# Side-chain swaps in a nanobody against PqqD

The target is coenzyme PQQ synthesis protein D (PqqD) from *Actinokineospora*.

Target sequence: MSVSLRAEVSMATSALGAVLLDERTGKYWQLNRSGKQVLETLLAGGTLPDVVAAVTSVYRADPDTVAADAEDLVAHLLSSGLITR

Starting nanobody, numbered sequentially rather than by an antibody scheme: QVQLQESGGGLVQAGGSLRLSCTASGRTFSSLVMGWFRQAPGKEREFVATVSRTGSSTDYADSVKGRFTISRDNAKNTVYLQMNSLKPEDTAVYYCAATKNPYLLEEEFFKYWGQGTQVTVSS

Backbone model:
């Protein structure tokens, strides 16, 4: 699964995890630490199994739930105009 | 559908403690990420804390880290916010909220909301 931030969107590390800022509108989106890990894995060209491995190595979570939750995150970020495929 | 009801708000002196509770109706409580938001007069509503479905993972806003503790009891369909070392700047309406999304902390992703409970911290 390959995704990219849109050109107008920046990502910054925060204490909660990460913040995505849409520079056109000034809207921001706070990700927690596990969400940051998911998105960073995908932005680096990782696959859904890579996401599952990364999350489950840090958090105690069911792999199938992690996969479904990661797909839901991607869908939300796509519909919000923050990432592209 | 899930209905959320907060309780435990009130007036407390600076340095004091208060425990908020939020009870959920519905059989899906254990499948939801639970959180607390707050809105001070004249300000936008802001994130306070979340707790994962099982209670094993938590996140806190920097302004409350070390002073507030979120927890949940899935057998009672209840989430708690223990607030210690309260400061006047903690004065706000506190909202219980829930989402199926475990990664995003933005209020628009929290689908279910309580009515809010007032917390007032006097100096």
């Amino acid at each position: 699964m390959s995704v990219s931030l849109r050109a107008e969107v920046s990502m910054a590390t925060s204490a909660l995890g990460a913040v995505l800022l849409d520079e056109r509108t000034g809207k921001y989106w706070q990700l927690n630490r596990s969400g940051k890990q998911v998105l960073e894995t995908l932005l680096a060209g990782g696959t859904l199994p890579d996401v599952v491995a990364a999350v489950t190595s840090v958090y105690r979570a069911d792999p199938d739930t992690v996969a479904a939750d990661a797909e839901d995150l991607v869908a939300h970020l796509l519909s919000s105009g923050l990432i592209t495929r | 559908q899930v209905q959320l009801q907060e309780s435990g708000g009130g007036l407390v002196q600076a340095g004091g403690s208060l425990r908020l509770s939020c009870t959920a109706s519905g059989r899906t409580f254990s499948s939801l990420v639970m959180g607390w938001f707050r809105q001070a007069p004249g300000k936008e509503r802001e994130f306070v804390a979340t707790v994962s479905r099982t209670g094993s993972s938590t996140d806190y806003a920097d302004s409350v880290k070390g002073r507030f503790t979120i927890s949940r009891d899935n057998a009672k369909n209840t989430v708690y916010l223990q607030m210690n070392s309260l400061k006047p700047e903690d004065t706000a309406v506190y909202y219980c909220a829930a989402t199926k999304n475990p990664y995003l902390l933005e209020e628009e992703f929290f689908k279910y909301w309580g009515q809010g409970t007032q917390v007032t911290v006097s100096s």

Every statement about binding here, like every structure, comes from computation rather than experiment.

## 1. P102→R

In the binder's CDR3, P102 rests against target D69 and hydrogen-bonds through its backbone to target N32. With arginine here, the variant ranks lower than its parent (the best design so far) and is dropped. The model cannot place it reliably. Arginine could in principle pair with D69, but proline's rigid ring may matter more by shaping the loop.

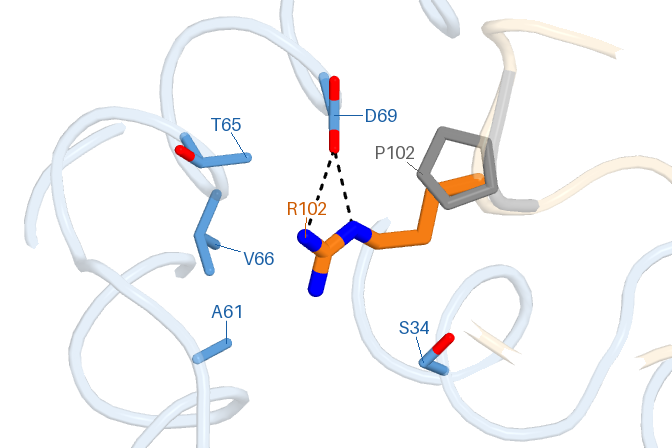
P102→R near target S34, T65 and D69, with the old side chain gray, the new one orange and target residues blue. Dashes in these pictures mark polar contacts in a single prediction; the description keeps to bonds found in a majority of the models.

## 2. L105→H

Binder L105, in CDR3, lies against target L16, Q30, L31 and N32, and shares a main-chain hydrogen bond with Q30. Predicted binding is weaker with histidine, so leucine stays. No dependable pose emerges, though a flat, polar ring plausibly fits this partly greasy site less well.

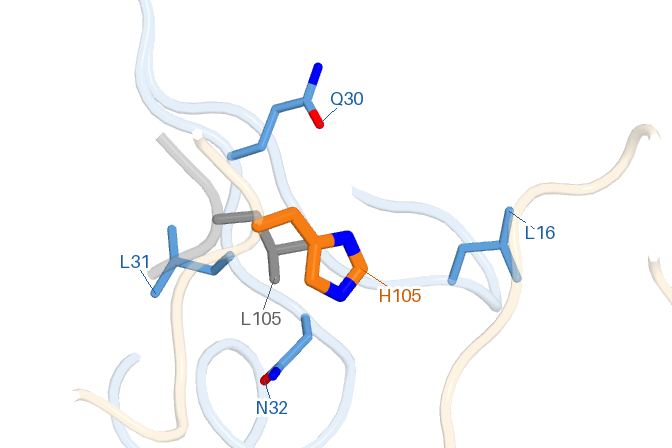
L105→H among target L16, Q30, L31 and N32.

## 3. R53→H

From CDR2, binder R53 forms a salt bridge with target D69. The histidine variant is less likely to bind, by the model, and is set aside. Its contacts are uncertain, but a shorter, mostly neutral side chain would probably give up the charge pairing.

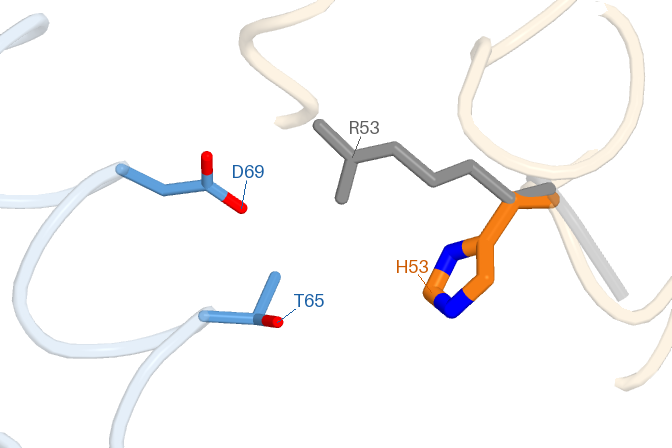
R53→H beside target T65 and D69.

## 4. E107→D

E107, in the binder's CDR3, has no lasting contact with the target. Shortening it to aspartate leaves the ranking essentially unchanged, and the parent is retained. Aspartate makes no steady contact either, which likely explains the indifference.

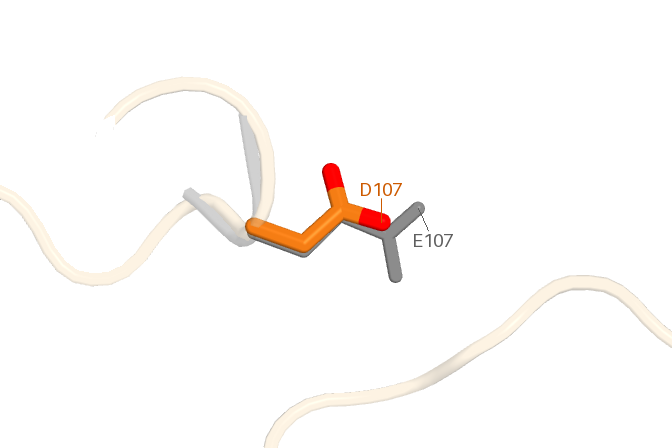
E107→D, with no target residue near enough to draw.

## 5. Y103→T

Binder Y103, in CDR3, nestles among the target's helical residues S34, G35, V38, D69 and L73, while its backbone bonds to that of N32. Threonine ranks worse and is not kept. The pose is unresolved; presumably so small a residue cannot fill the space the ring occupies.

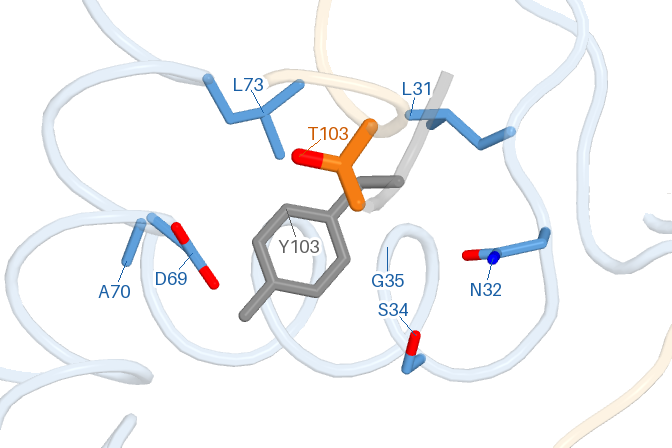
Y103→T, laid onto the parent's pose, near target N32, S34, G35, D69 and L73.

## 6. E106→G

In CDR3, binder E106 leans on target W29 and hydrogen-bonds to the backbone of target Q30. The glycine variant ranks about level with the parent, which remains in place. Glycine only grazes Q30, and the salt bridge from binder E108 to target K27 also disappears. Apparently neither that bridge nor the glutamate at 106 brings much net benefit.

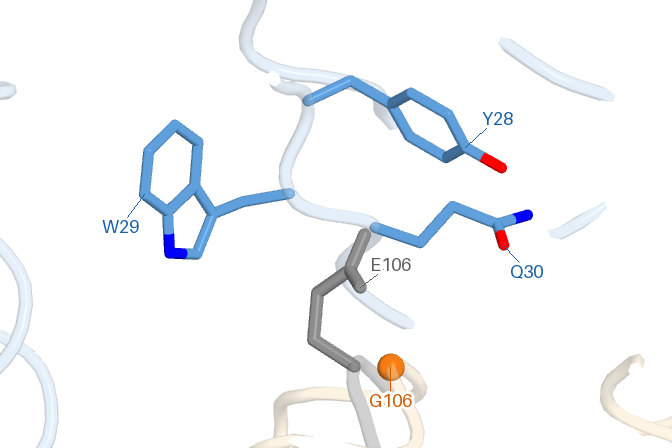
E106→G alongside target Y28, W29 and Q30.

## 7. R53→S

This swap puts a small hydroxyl side chain in place of the binder arginine that pairs with target D69. The variant is expected to be a weaker binder, and arginine stays. Its placement is uncertain, but serine, like histidine, lacks the reach and firm positive charge that seem useful here.

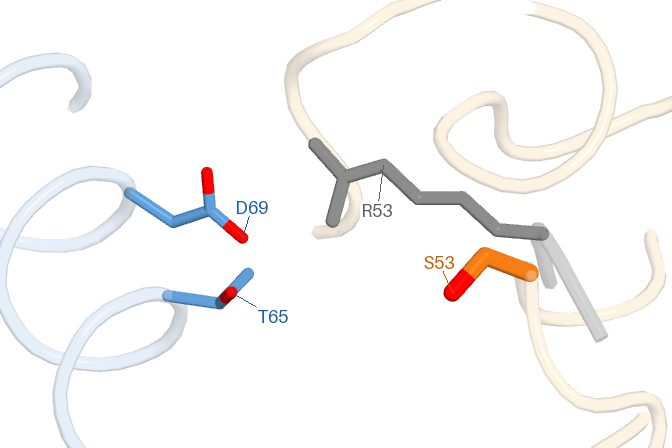
R53→S near target T65 and D69.

## 8. L104→Y

Binder L104, in CDR3, makes hydrophobic contact with target L31 and L73. With tyrosine, predicted binding is stronger, and this variant becomes the parent.

The ring keeps those contacts, extends to target W29 and H76, and hydrogen-bonds to H76. Elsewhere, binder S57 meets target Y59, while binder L105 loses touch with target L31 and binder E108 loses its salt bridge to target K27. The gain probably comes from covering more hydrophobic surface while offering the histidine a polar partner.

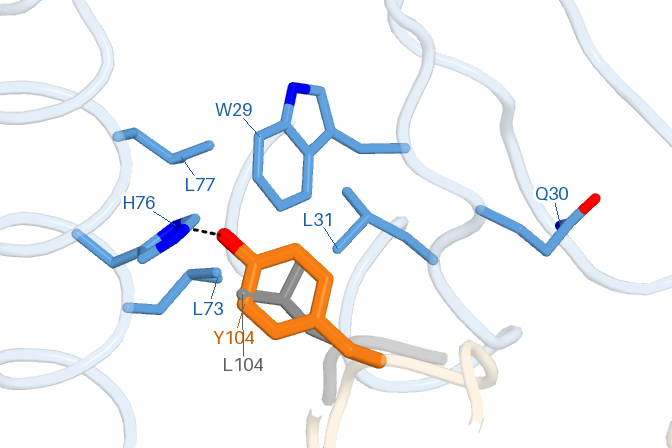
L104→Y among target W29, L31, L73, H76 and L77.

## 9. F109→Y

F109, in the binder's CDR3, sits against the rings of target W29 and H76. Adding a hydroxyl makes the variant rank far below the new parent, so it is discarded. No trustworthy pose shows why, although the hydroxyl may be crowded or buried without a partner.

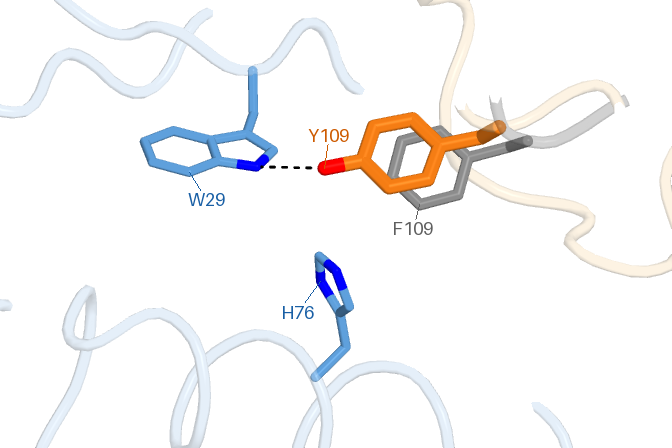
F109→Y next to target W29 and H76.

## 10. F109→W

Here tryptophan replaces the same binder phenylalanine beside target W29 and H76. By the model, the variant is less likely to bind, and phenylalanine is kept. The new contacts cannot be assigned, but aromatic character alone seems insufficient, and the larger ring may fit poorly.

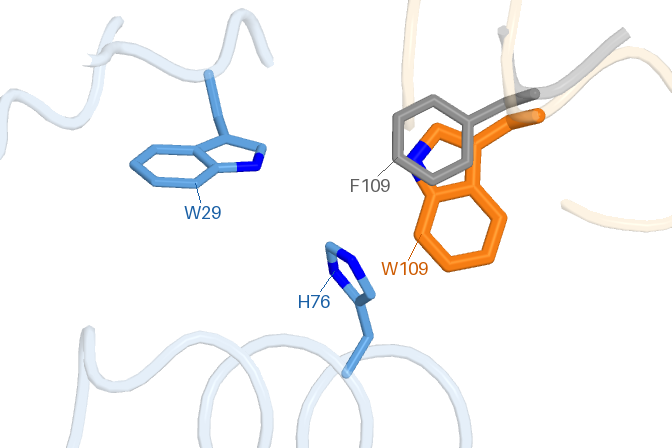
F109→W next to target W29 and H76.

## 11. Y103→L

Leucine takes the place of binder Y103, which touches target S34, G35, V38, D69 and L73. Predicted binding is much weaker, and the parent stands. The model settles on no clear arrangement. Taken with the threonine variant, this suggests that the site needs tyrosine's size and flat shape, beyond simple hydrophobicity.

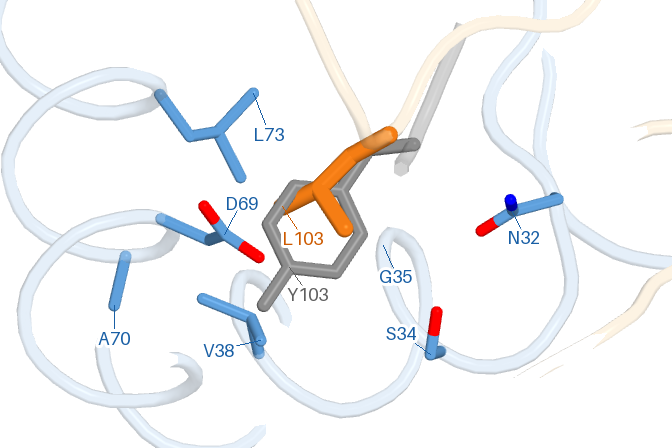
Y103→L among target S34, G35, V38, D69 and L73.

## 12. Y104→R

Binder Y104 covers target W29, L31, L73 and H76 and hydrogen-bonds to the histidine. The arginine variant ranks far worse, leaving tyrosine in place. Its geometry is in doubt, but burying a charge is probably costly on a surface that accepts leucine and favors tyrosine.

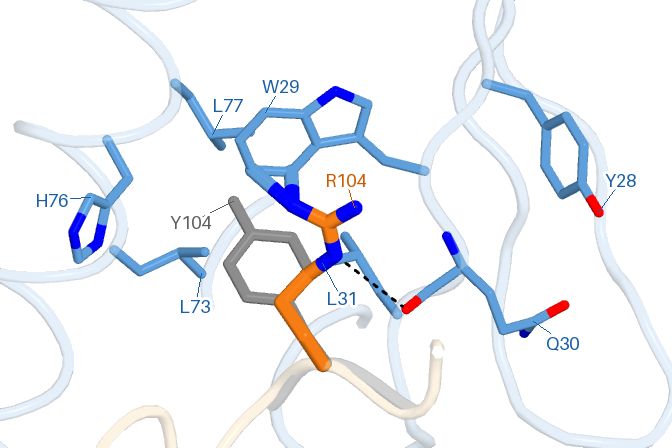
Y104→R among target W29, L31, L73 and H76.

## 13. E108→R

In the parent's CDR3, E108 only brushes target K27 and W29. With the charge reversed, the variant is expected to be a stronger binder and is carried forward.

Arginine lies against W29 and hydrogen-bonds to the backbone of target Y28. It also brings a positive charge close to K27, and the backbone hydrogen bond between binder T58 and target R33 is lost. The new contacts appear to outweigh these costs, perhaps because arginine can donate a hydrogen bond to a backbone carbonyl, which a carboxylate cannot.

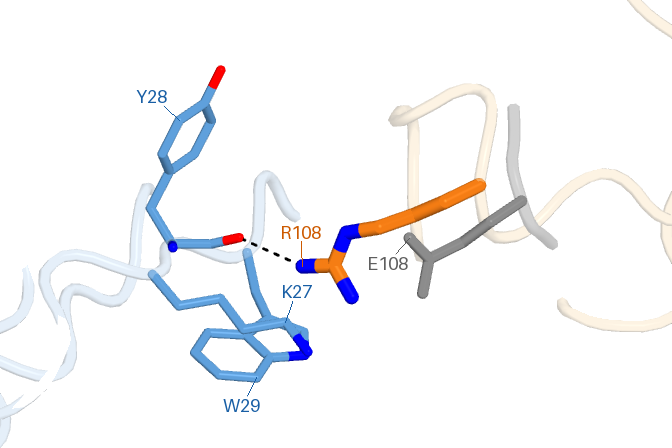
E108→R beside target K27, Y28 and W29.

## 14. L105→A

Binder L105 now contacts target L16, Q30 and N32 and retains its main-chain bond to Q30. Trimmed to alanine, the design ranks much lower and is abandoned. No reliable pose results. Since histidine also fares worse, leucine's nonpolar bulk probably helps hold this stretch of backbone against the target.

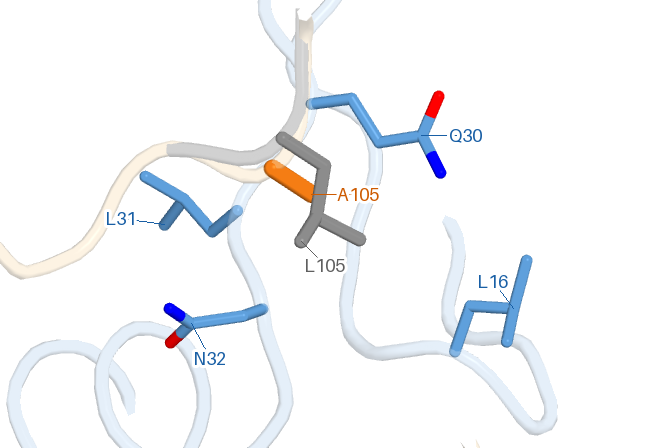
L105→A among target L16, Q30, L31 and N32.

## 15. R53→H

This swap returns on a parent carrying Y104 and R108, in which R53 still pairs with target D69. The variant is far less likely to bind, by the model, so arginine again stays. Although the pose is uncertain, the gains in CDR3 do not seem to make the salt bridge dispensable.

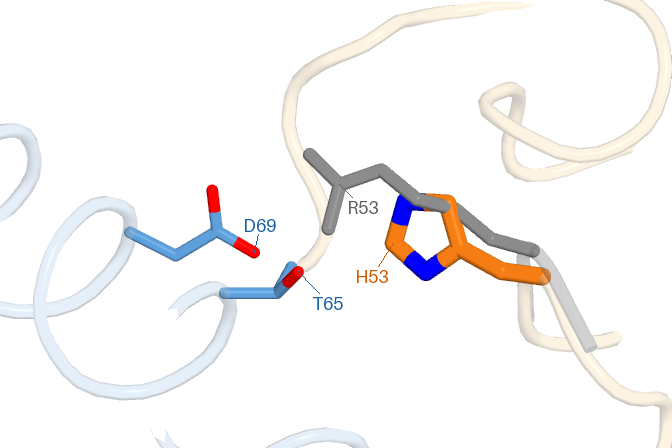
R53→H with target T65 and D69.

## 16. E106→N

Binder E106 rests on target W29 and Q30 and bonds to the Q30 backbone. Predicted binding is much stronger with asparagine, making this the new parent.

N106 preserves those contacts and adds a hydrogen bond to the backbone of target Y28. Binder T58 regains its bond to target R33, and binder R108 settles against target K27. Binder K65 no longer holds its like charge near R33, though binder T54 loses a bond to the backbone of target R60.

An amide can both donate and accept hydrogen bonds, which suits an exposed strand backbone. Because glycine makes little difference on the earlier parent, the gain likely reflects what asparagine adds more than the removal of charge, although R108 may also contribute.

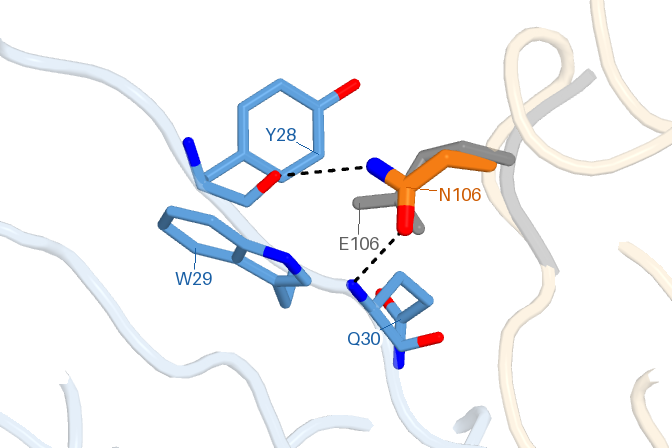
E106→N alongside target Y28, W29 and Q30.

## 17. F109→Q

Binder F109 still lies against target W29 and H76 when glutamine replaces it. The variant ranks far lower and is not adopted. Glutamine scarcely reaches either ring, and binder S56 loses its hydrogen bond to the backbone of target R60. A flexible, polar side chain apparently cannot reproduce the aromatic packing.

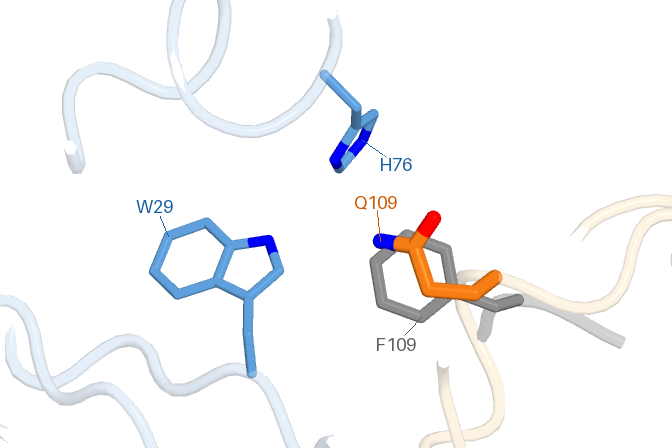
F109→Q next to target W29 and H76.

## The resulting design

The best design carries L104→Y/E106→N/E108→R. It ranks far higher than the start, and its interface is predicted with confidence.

Final sequence: QVQLQESGGGLVQAGGSLRLSCTASGRTFSSLVMGWFRQAPGKEREFVATVSRTGSSTDYADSVKGRFTISRDNAKNTVYLQMNSLKPEDTAVYYCAATKNPYYLNERFFKYWGQGTQVTVSS

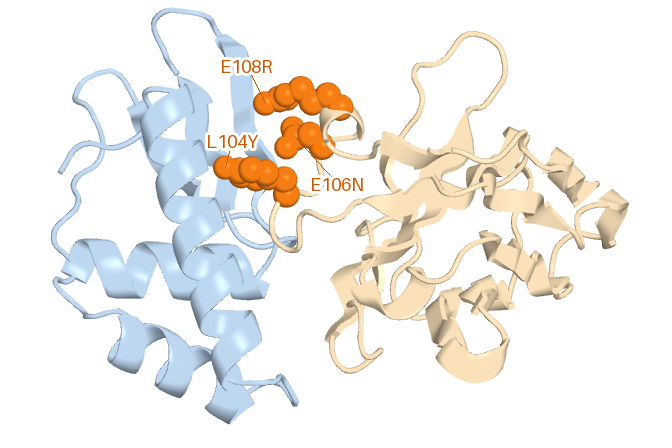
The whole final complex, with the target pale blue, the binder pale orange and side chains that differ from the start as orange spheres.

## What PqqD wants from a binder

The predictions favor a CDR3 that runs along the target's K27–L31 strand and sets large side chains against the neighboring helices. On the binder, they favor proline at 102, tyrosine at 103 against target V38 and L73, and tyrosine at 104 spanning target W29 and H76. Leucine suits binder position 105 beside target L16, and phenylalanine suits 109 against W29 and H76.

Hydrogen-bond donors that reach the strand's backbone are also favored, namely asparagine at binder position 106 and arginine at 108. In CDR2, the model prefers arginine at 53 opposite target D69. Binder D59 pairs with target R33 and framework F47 touches target L16, but no swap tests either.

The predictions argue against shrinking binder residues 103 or 105, putting histidine at 105 or arginine at 102 or 104, and giving up the charge at 53. At 109, even phenylalanine's aromatic relatives are expected to weaken binding.